The starting design was a nanobody (VHH) of 119 residues, set against the strands and loops of a pili assembly chaperone C-terminal domain-containing protein from Enterobacter sp. RHBSTW-00175. Every structure and binding outcome described here was computed, and none was measured.

Target sequence: MSKLAASPSTPWDKLVWKTTGNTLVVSNPSPYVVRLSQQVKTLPSGNKGMLSKTWILPGETETIKMEKPVTDSQIKIFPASRFGIAVNDYTAAVNK

Starting nanobody: QVQLVESGGGLVQAGGSLRLSCAASGSISDLLISGWYRQAPGKQRELVATIDFNGNIAYADSVKGRFTISRDNAKNTVYLQMNSLKPEDTAVYYCRHTDLYGGRPYSYWGQGTQVTVSS

Structure prediction before any mutation:
Amino acid sequence: MSKLAASPSTPWDKLVWKTTGNTLVVSNPSPYVVRLSQQVKTLPSGNKGMLSKTWILPGETETIKMEKPVTDSQIKIFPASRFGIAVNDYTAAVNK
Amino acid sequence: QVQLVESGGGLVQAGGSLRLSCAASGSISDLLISGWYRQAPGKQRELVATIDFNGNIAYADSVKGRFTISRDNAKNTVYLQMNSLKPEDTAVYYCRHTDLYGGRPYSYWGQGTQVTVSS
């Protein structure tokens, strides 16, 4: 009998961000639900996008509509804890 | 069109090992992520292991240290080495590939392979 598994303190750091042409795709390859604000911003340009909801389920992949074509190599996201409480922002790489 | 075929399932005693393979037929264009999922009777399908296009790996807590996911890109094949098997690992195991085509993700699922672990 396993005990209840605790999610890692920063499960958003497992998200995979990839661009192909004009689109940005996020995937959650982990077994944990990742909670975050819908707003995302690529850096340094400040190009903005919106997730469809405030969570990404295990194994879920989403294409994100960005205001402008994605040329940046970094993305700033605004995570929340598993209880929905905002935490420090996080910056991840955007893969090509 | 991509078709995925799992193999390597079967009946094994607790503590034993199995190696699952998932071969893809057809052209895979821009692979994003591959993974293994499982579904036991009366339960929802759950993620077991993933490997992304950069080789980053994640596991469900219940299998960490016992299962190893790997990929052979030349053969378009993903593997799941399952060691120290427990009766609780009994399930149909499905492989999944997600490709990008024109910037859009498309997922393909295998038909599943049964793994049965007896005590």

Residues are numbered sequentially along each chain, without an antibody numbering scheme. In the nanobody's CDR1, Asp30 formed a salt bridge with target Lys18, Leu32 lay against the same lysine, and Ile33 rested on target Pro29. In CDR2, Thr50 packed against that proline and hydrogen-bonded to its backbone, while Phe53 covered target Val16, Lys18 and Asn95.

From CDR3, Arg96 hydrogen-bonded to the backbone of target Gly59, Leu100 lay across target Lys18, Thr20 and Val25, and Pro105 met target Thr61. The framework contributed too, with Leu47 on target Pro58 and Asp61 hydrogen-bonded to target Tyr32. Each mutant was made from, and compared with, the best design at that point, which I call the template.

## Mutant 1: A58G

Here A58G raised predicted binding. Ala58 in CDR2 had only grazed target Pro29 and Ser30, and the glycine kept just a light touch on Pro29. Elsewhere, binder Arg96 gained a salt bridge with target Glu60, while binder Asp52 lost its packing on target Val16. Removing the methyl may have let the nanobody settle a little differently. This mutant became the template.

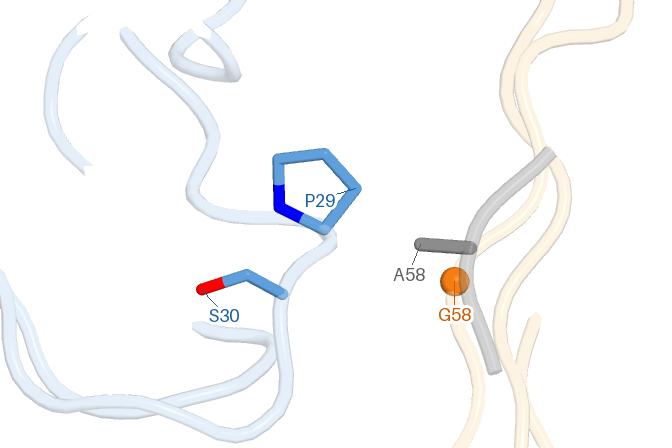
A58G near target Pro29 and Ser30, with the old side chain in gray, the new one in orange and target residues in blue. These views use one predicted model apiece and draw its polar contacts as dashes; only those that persist from model to model count as bonds in the text.

## Mutant 2: P105K

P105K probably impaired binding severely. Pro105 in CDR3 had rested on target Val25 and Thr61, but with lysine the complex could not be modelled reliably. A charged, flexible side chain may be a poor substitute for a nonpolar ring on that strand surface, even with target glutamates nearby. The template kept its proline.

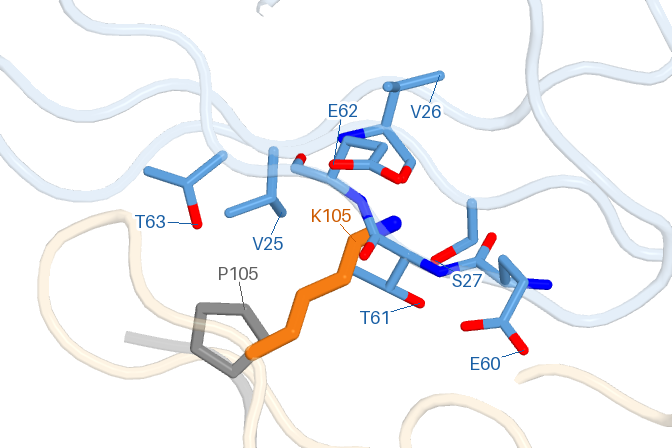
P105K laid onto the template's pose, beside target Val25 to Ser27 and Glu60 to Thr63.

## Mutant 3: I33S and T50A

Carrying I33S and T50A, the binder was predicted to bind far worse than the template, and had no dependable placement. Both Ile33 in CDR1 and Thr50 in CDR2 had pressed on target Pro29. Shortening them presumably uncovered the proline, and alanine could not supply the threonine's hydrogen bond. The loss could not be divided between the edits, and neither was kept.

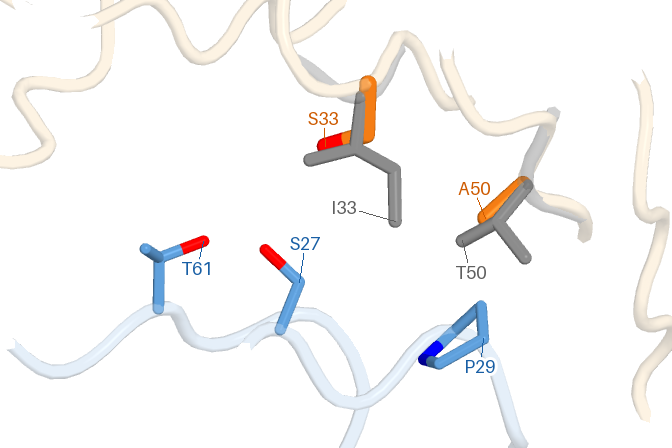
I33S and T50A laid onto the template's pose, with target Ser27, Pro29 and Thr61.

## Mutant 4: G103R

The binder was altered by G103R, and its modelled grip on the target loosened. Gly103 in CDR3 had skimmed target Thr20 and Thr23, whereas the arginine mutant gave no trustworthy pose. The loop may need glycine's backbone freedom, or there may be too little room for a long side chain. The glycine stayed.

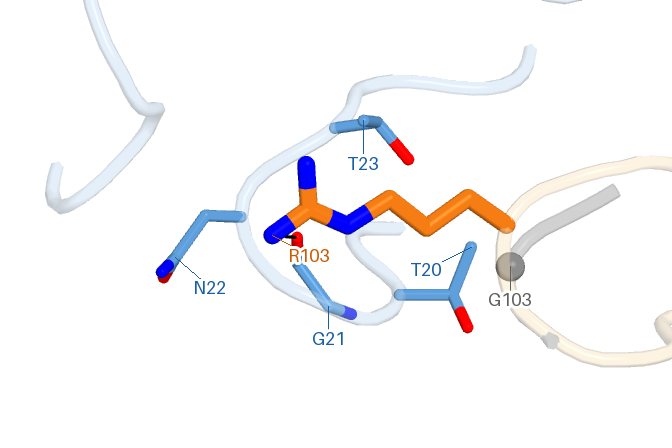
G103R near the target stretch from Thr20 to Thr23.

## Mutant 5: Y101R and P105L

For Y101R with P105L, the computed call was better. Position 101 in CDR3 made no lasting contact with the target as either tyrosine or arginine. At 105, proline had touched target Val25 and Thr61, and leucine now lay along Thr61, Glu62 and Thr63, where it could cover the nonpolar parts of those residues. That offered a plausible explanation, but neither edit was tested alone. Both entered the template.

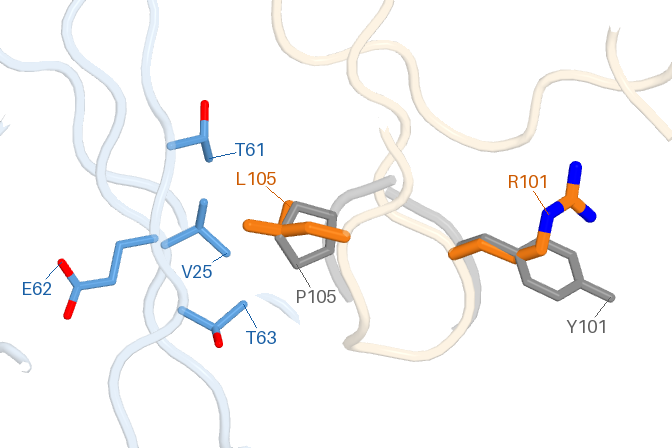
Y101R and P105L, with target Val25, Thr61, Glu62 and Thr63.

## Mutant 6: L32I

Here L32I raised predicted binding by a large margin. This CDR1 residue packed against target Lys18 both before and after, so the contacts did not explain the gain. Isoleucine branches closer to the backbone, which might steady the loop or fit the lysine's hydrocarbon stem more snugly. The edit was carried forward.

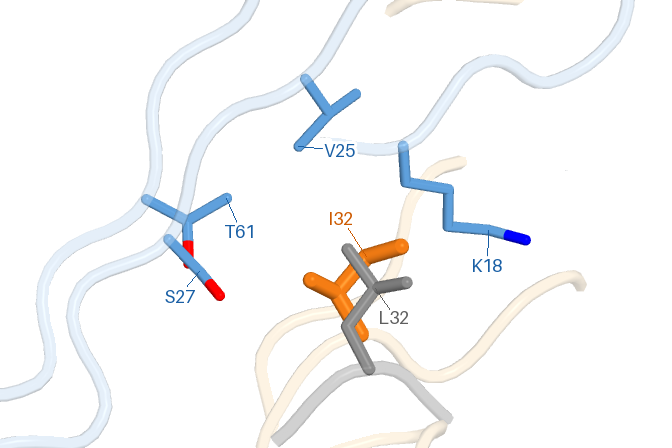
L32I with target Lys18, Val25, Ser27 and Thr61.

## Mutant 7: I33H

I33H probably did great harm to binding. Ile33 had sat against target Pro29, and with histidine no convincing complex emerged. A flat, polar imidazole seemed ill suited to replace a branched aliphatic group against the proline ring. The template was unchanged.

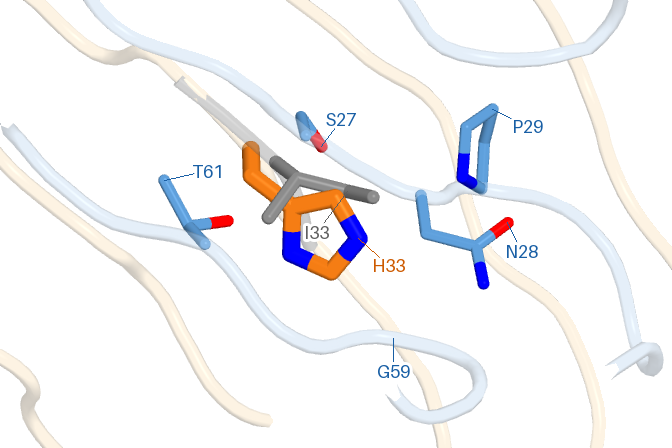
I33H with target Ser27, Asn28, Pro29, Gly59 and Thr61.

## Mutant 8: F53S

With F53S, the binder was expected to bind less well than the template. The phenyl ring in CDR2 had spanned target Val16, Lys18 and Asn95, while serine offered only a hydrogen bond to Lys18. That bond, probably exposed to competing water, apparently could not repay the lost packing. Phe53 was retained.

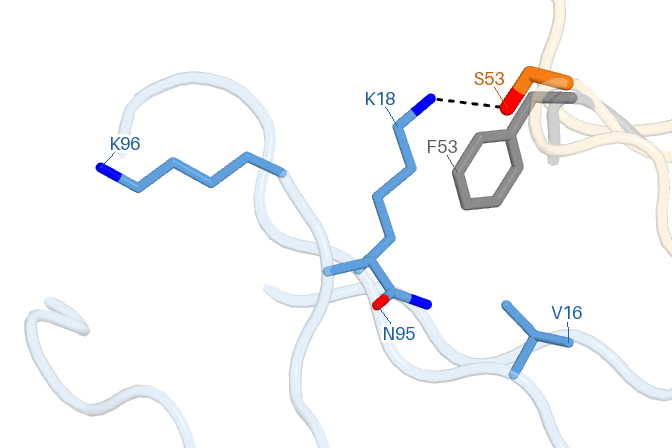
F53S with target Val16, Lys18, Asn95 and Lys96.

## Mutant 9: L105Q

The edit L105Q loosened the binder's predicted grip. Like leucine, glutamine lay along target Thr61, Glu62 and Thr63, and it added hydrogen bonds to their backbone. More contacts therefore did not make a better design. An amide must shed water to form such bonds, and a nonpolar group may simply suit this patch better, as the lysine mutant had also suggested. Leucine remained.

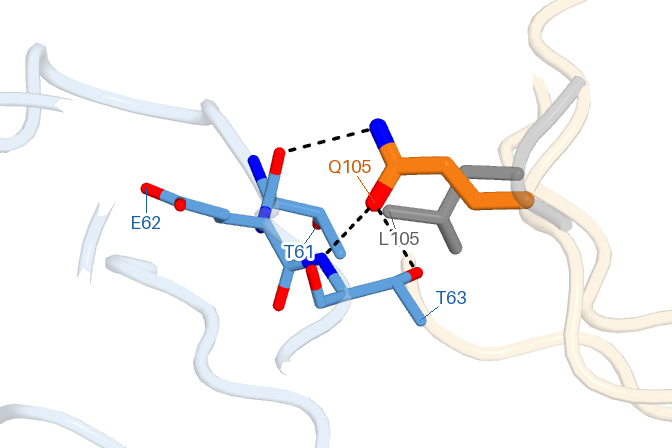
L105Q beside target Thr61, Glu62 and Thr63.

## Mutant 10: F53L and R96I

For F53L with R96I, the prediction was far worse. The nanobody adopted a different pose, in which Leu53 had no stable partner and Ile96 touched target Ile85. Both the aromatic cover over target Val16, Lys18 and Asn95 and the salt bridge to target Glu60 were gone. Either loss might have unseated the binder, and both edits were dropped.

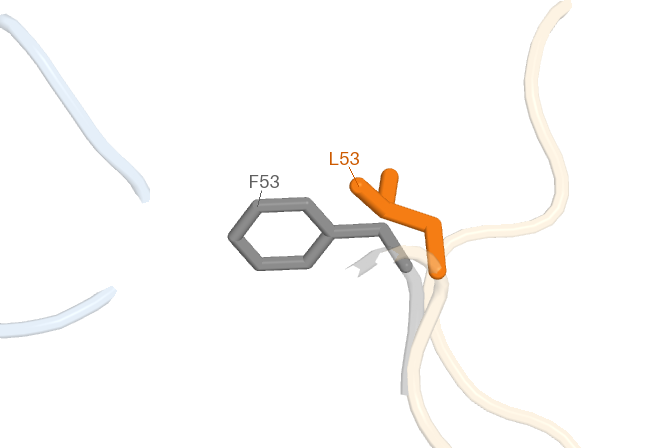
F53L, with the template binder laid onto the new pose and no target residue near enough to draw.

## Mutant 11: Y59F

Here Y59F kept predicted binding about steady. Tyr59 in CDR2 had only brushed target Pro31, and phenylalanine did the same. The hydroxyl seemed to contribute little at this edge of the interface, and the template kept its tyrosine.

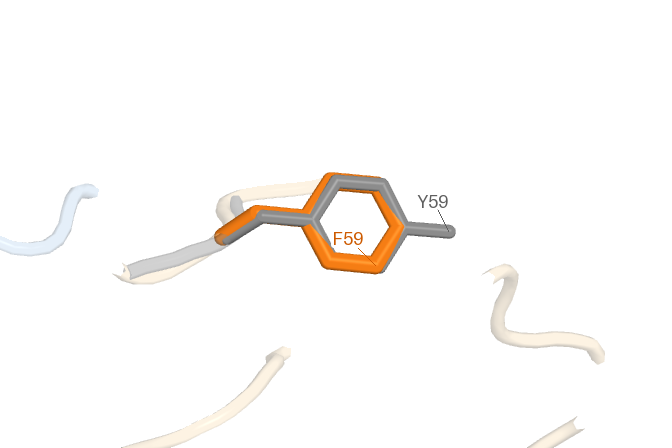
F59 replacing tyrosine in Y59F, with no target residue close enough to be shown.

## Mutant 12: F53E and L100I

F53E with L100I probably weakened binding greatly, and left the pose uncertain. Phe53 had covered target Val16, Lys18 and Asn95, and Leu100 in CDR3 had lain on target Thr20, Thr23 and Val25. Glutamate might in principle pair with Lys18, but it would put a charge where a broad nonpolar face had been. The reshaped side chain at 100 could also have been responsible. Neither edit was adopted.

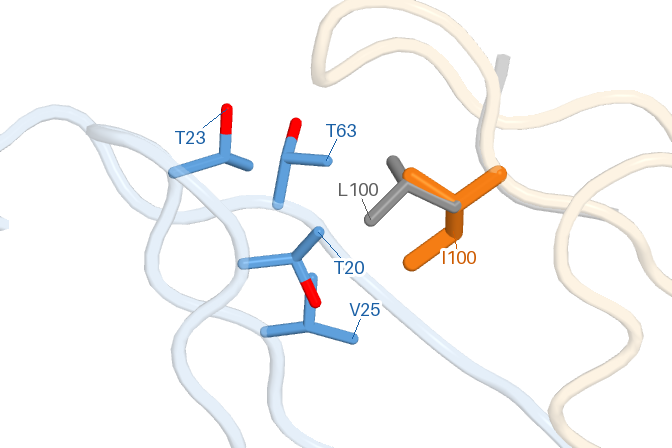
L100I laid onto the template's pose, with target Thr20, Thr23, Val25 and Thr63.

## Mutant 13: T50Y

Carrying T50Y, the binder was predicted to fall far below the template. Thr50 had both packed on target Pro29 and hydrogen-bonded to its backbone, and the tyrosine mutant could not be placed with confidence. Tyrosine also has a hydroxyl, but at the end of a bulky ring that probably could not fit the same space. Threonine stayed.

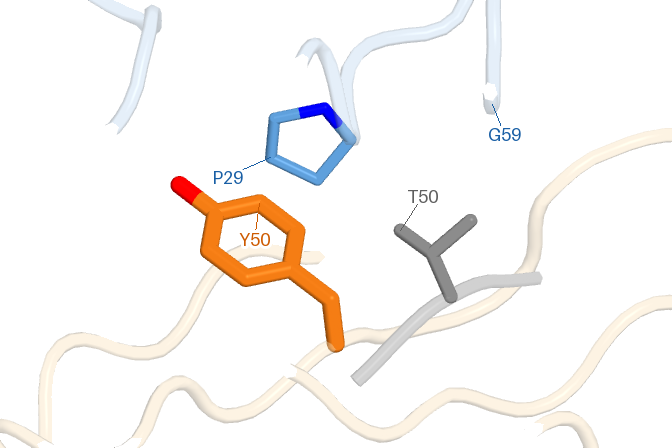
T50Y with target Pro29 and Gly59.

## Mutant 14: R96P

The binder was altered by R96P, and its computed grip slackened drastically. Arg96 had formed the salt bridge with target Glu60, and without it no reliable pose was found. Proline removes the charge and may also distort the strand leading into CDR3, so the salt bridge need not have been the whole story. The arginine was kept.

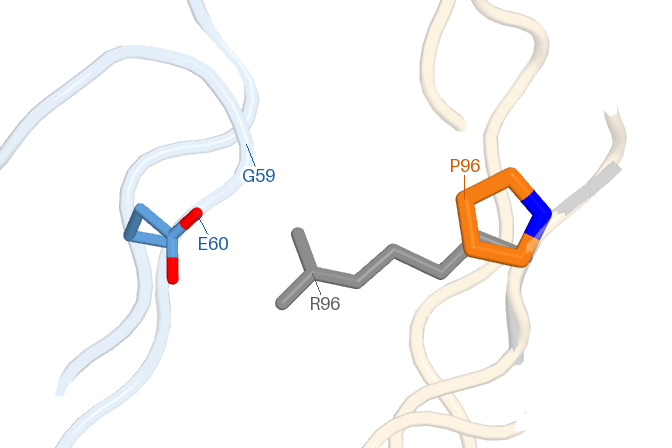
R96P laid onto the template's pose, near target Gly59 and Glu60.

## Mutant 15: I33L and I57T

For I33L with I57T, the computed call was worse. Leu33 still met target Pro29 and also reached Gly59, while position 57 in CDR2 had no regular target contact before or after. Binder Arg96 traded its salt bridge with target Glu60 for a hydrogen bond to the Gly59 backbone. The leucine may have nudged the arginine aside, although an indirect effect of I57T could not be excluded. Both edits were set aside.

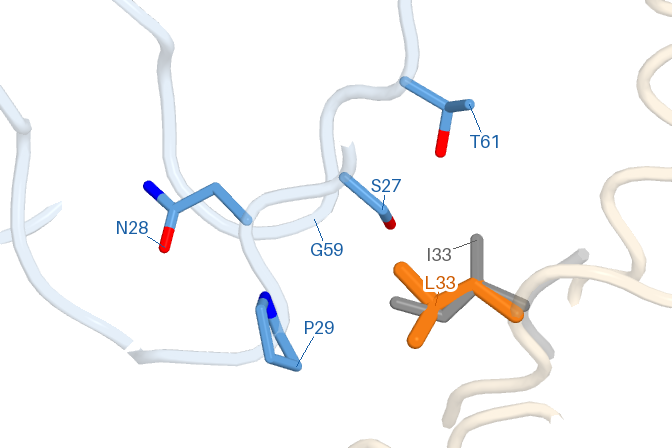
I33L with target Ser27, Asn28, Pro29, Gly59 and Thr61.

## Mutant 16: D52V

Here D52V improved predicted binding. Asp52 in CDR2 had made only glancing contact with target Val16, Ser27 and Pro29, whereas valine packed against Val16 and Pro29. Replacing a carboxylate with a small hydrophobic group likely suited those nonpolar neighbours. The gain came even though target Thr20 lost its hydrogen bond from binder Asp30 and its packing with binder Leu100. This mutant became the template.

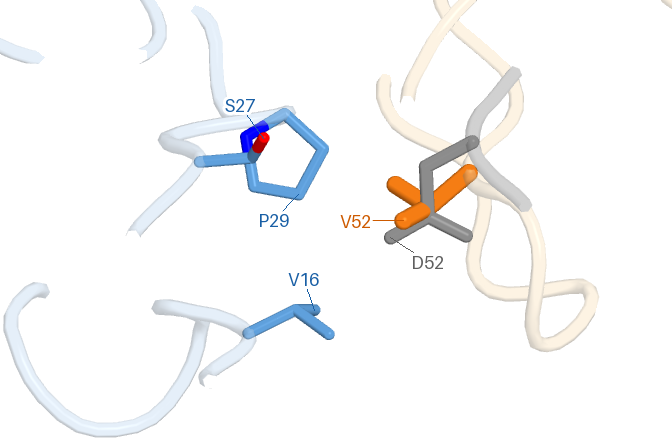
D52V with target Val16, Ser27 and Pro29.

## Mutant 17: D30Q

D30Q probably made little difference to binding. Asp30 in CDR1 had formed a salt bridge with target Lys18, and glutamine packed against the lysine instead. The charge pair thus appeared replaceable, perhaps because it was exposed to solvent. The template kept Asp30.

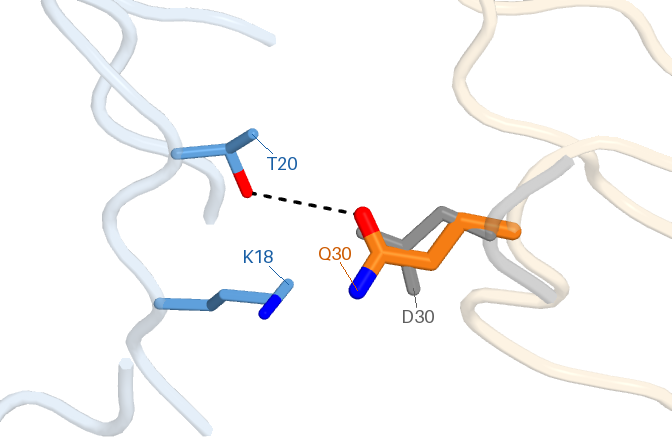
D30Q with target Lys18 and Thr20.

## The final design and what the target favors

The best design was mutant 16, carrying L32I, D52V, A58G, Y101R and P105L. It was predicted to bind far better than the starting nanobody, with a confidently modelled interface.

Final nanobody: QVQLVESGGGLVQAGGSLRLSCAASGSISDLIISGWYRQAPGKQRELVATIVFNGNIGYADSVKGRFTISRDNAKNTVYLQMNSLKPEDTAVYYCRHTDLRGGRLYSYWGQGTQVTVSS

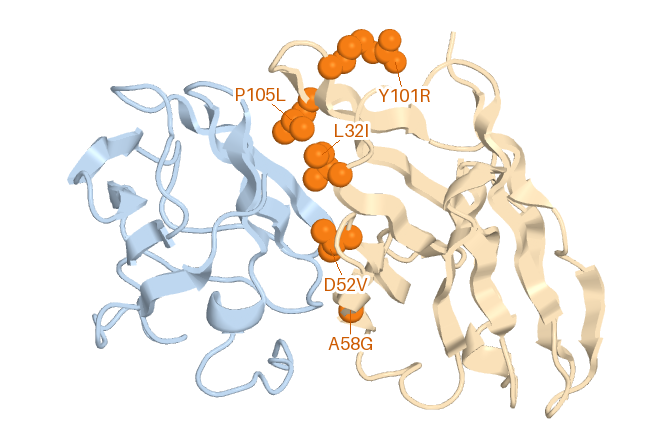
The whole final complex, with the target in pale blue, the binder in pale orange and the side chains that differ from the start as orange spheres.

The predictions favored close, largely nonpolar packing around target Pro29, Val16 and Lys18. On the binder, that meant isoleucine at 33 and a small hydroxyl-bearing threonine at 50 against the proline, valine at 52 between the proline and Val16, and isoleucine at 32 with an aromatic ring at 53 against the lysine. In CDR3, they favored arginine at 96 to pair with target Glu60 and leucine at 105 along target Thr61 to Thr63. Leu100 remained on target Val25, though it was never varied alone.

Glycine was preferred to alanine at binder position 58 and to arginine at 103, while positions 30 and 59 tolerated the substitutions tried. The models argued against a ring at 33 or 50, proline at 96, and trading nonpolar packing at 53 or 105 for polar or charged groups, even where those made new hydrogen bonds.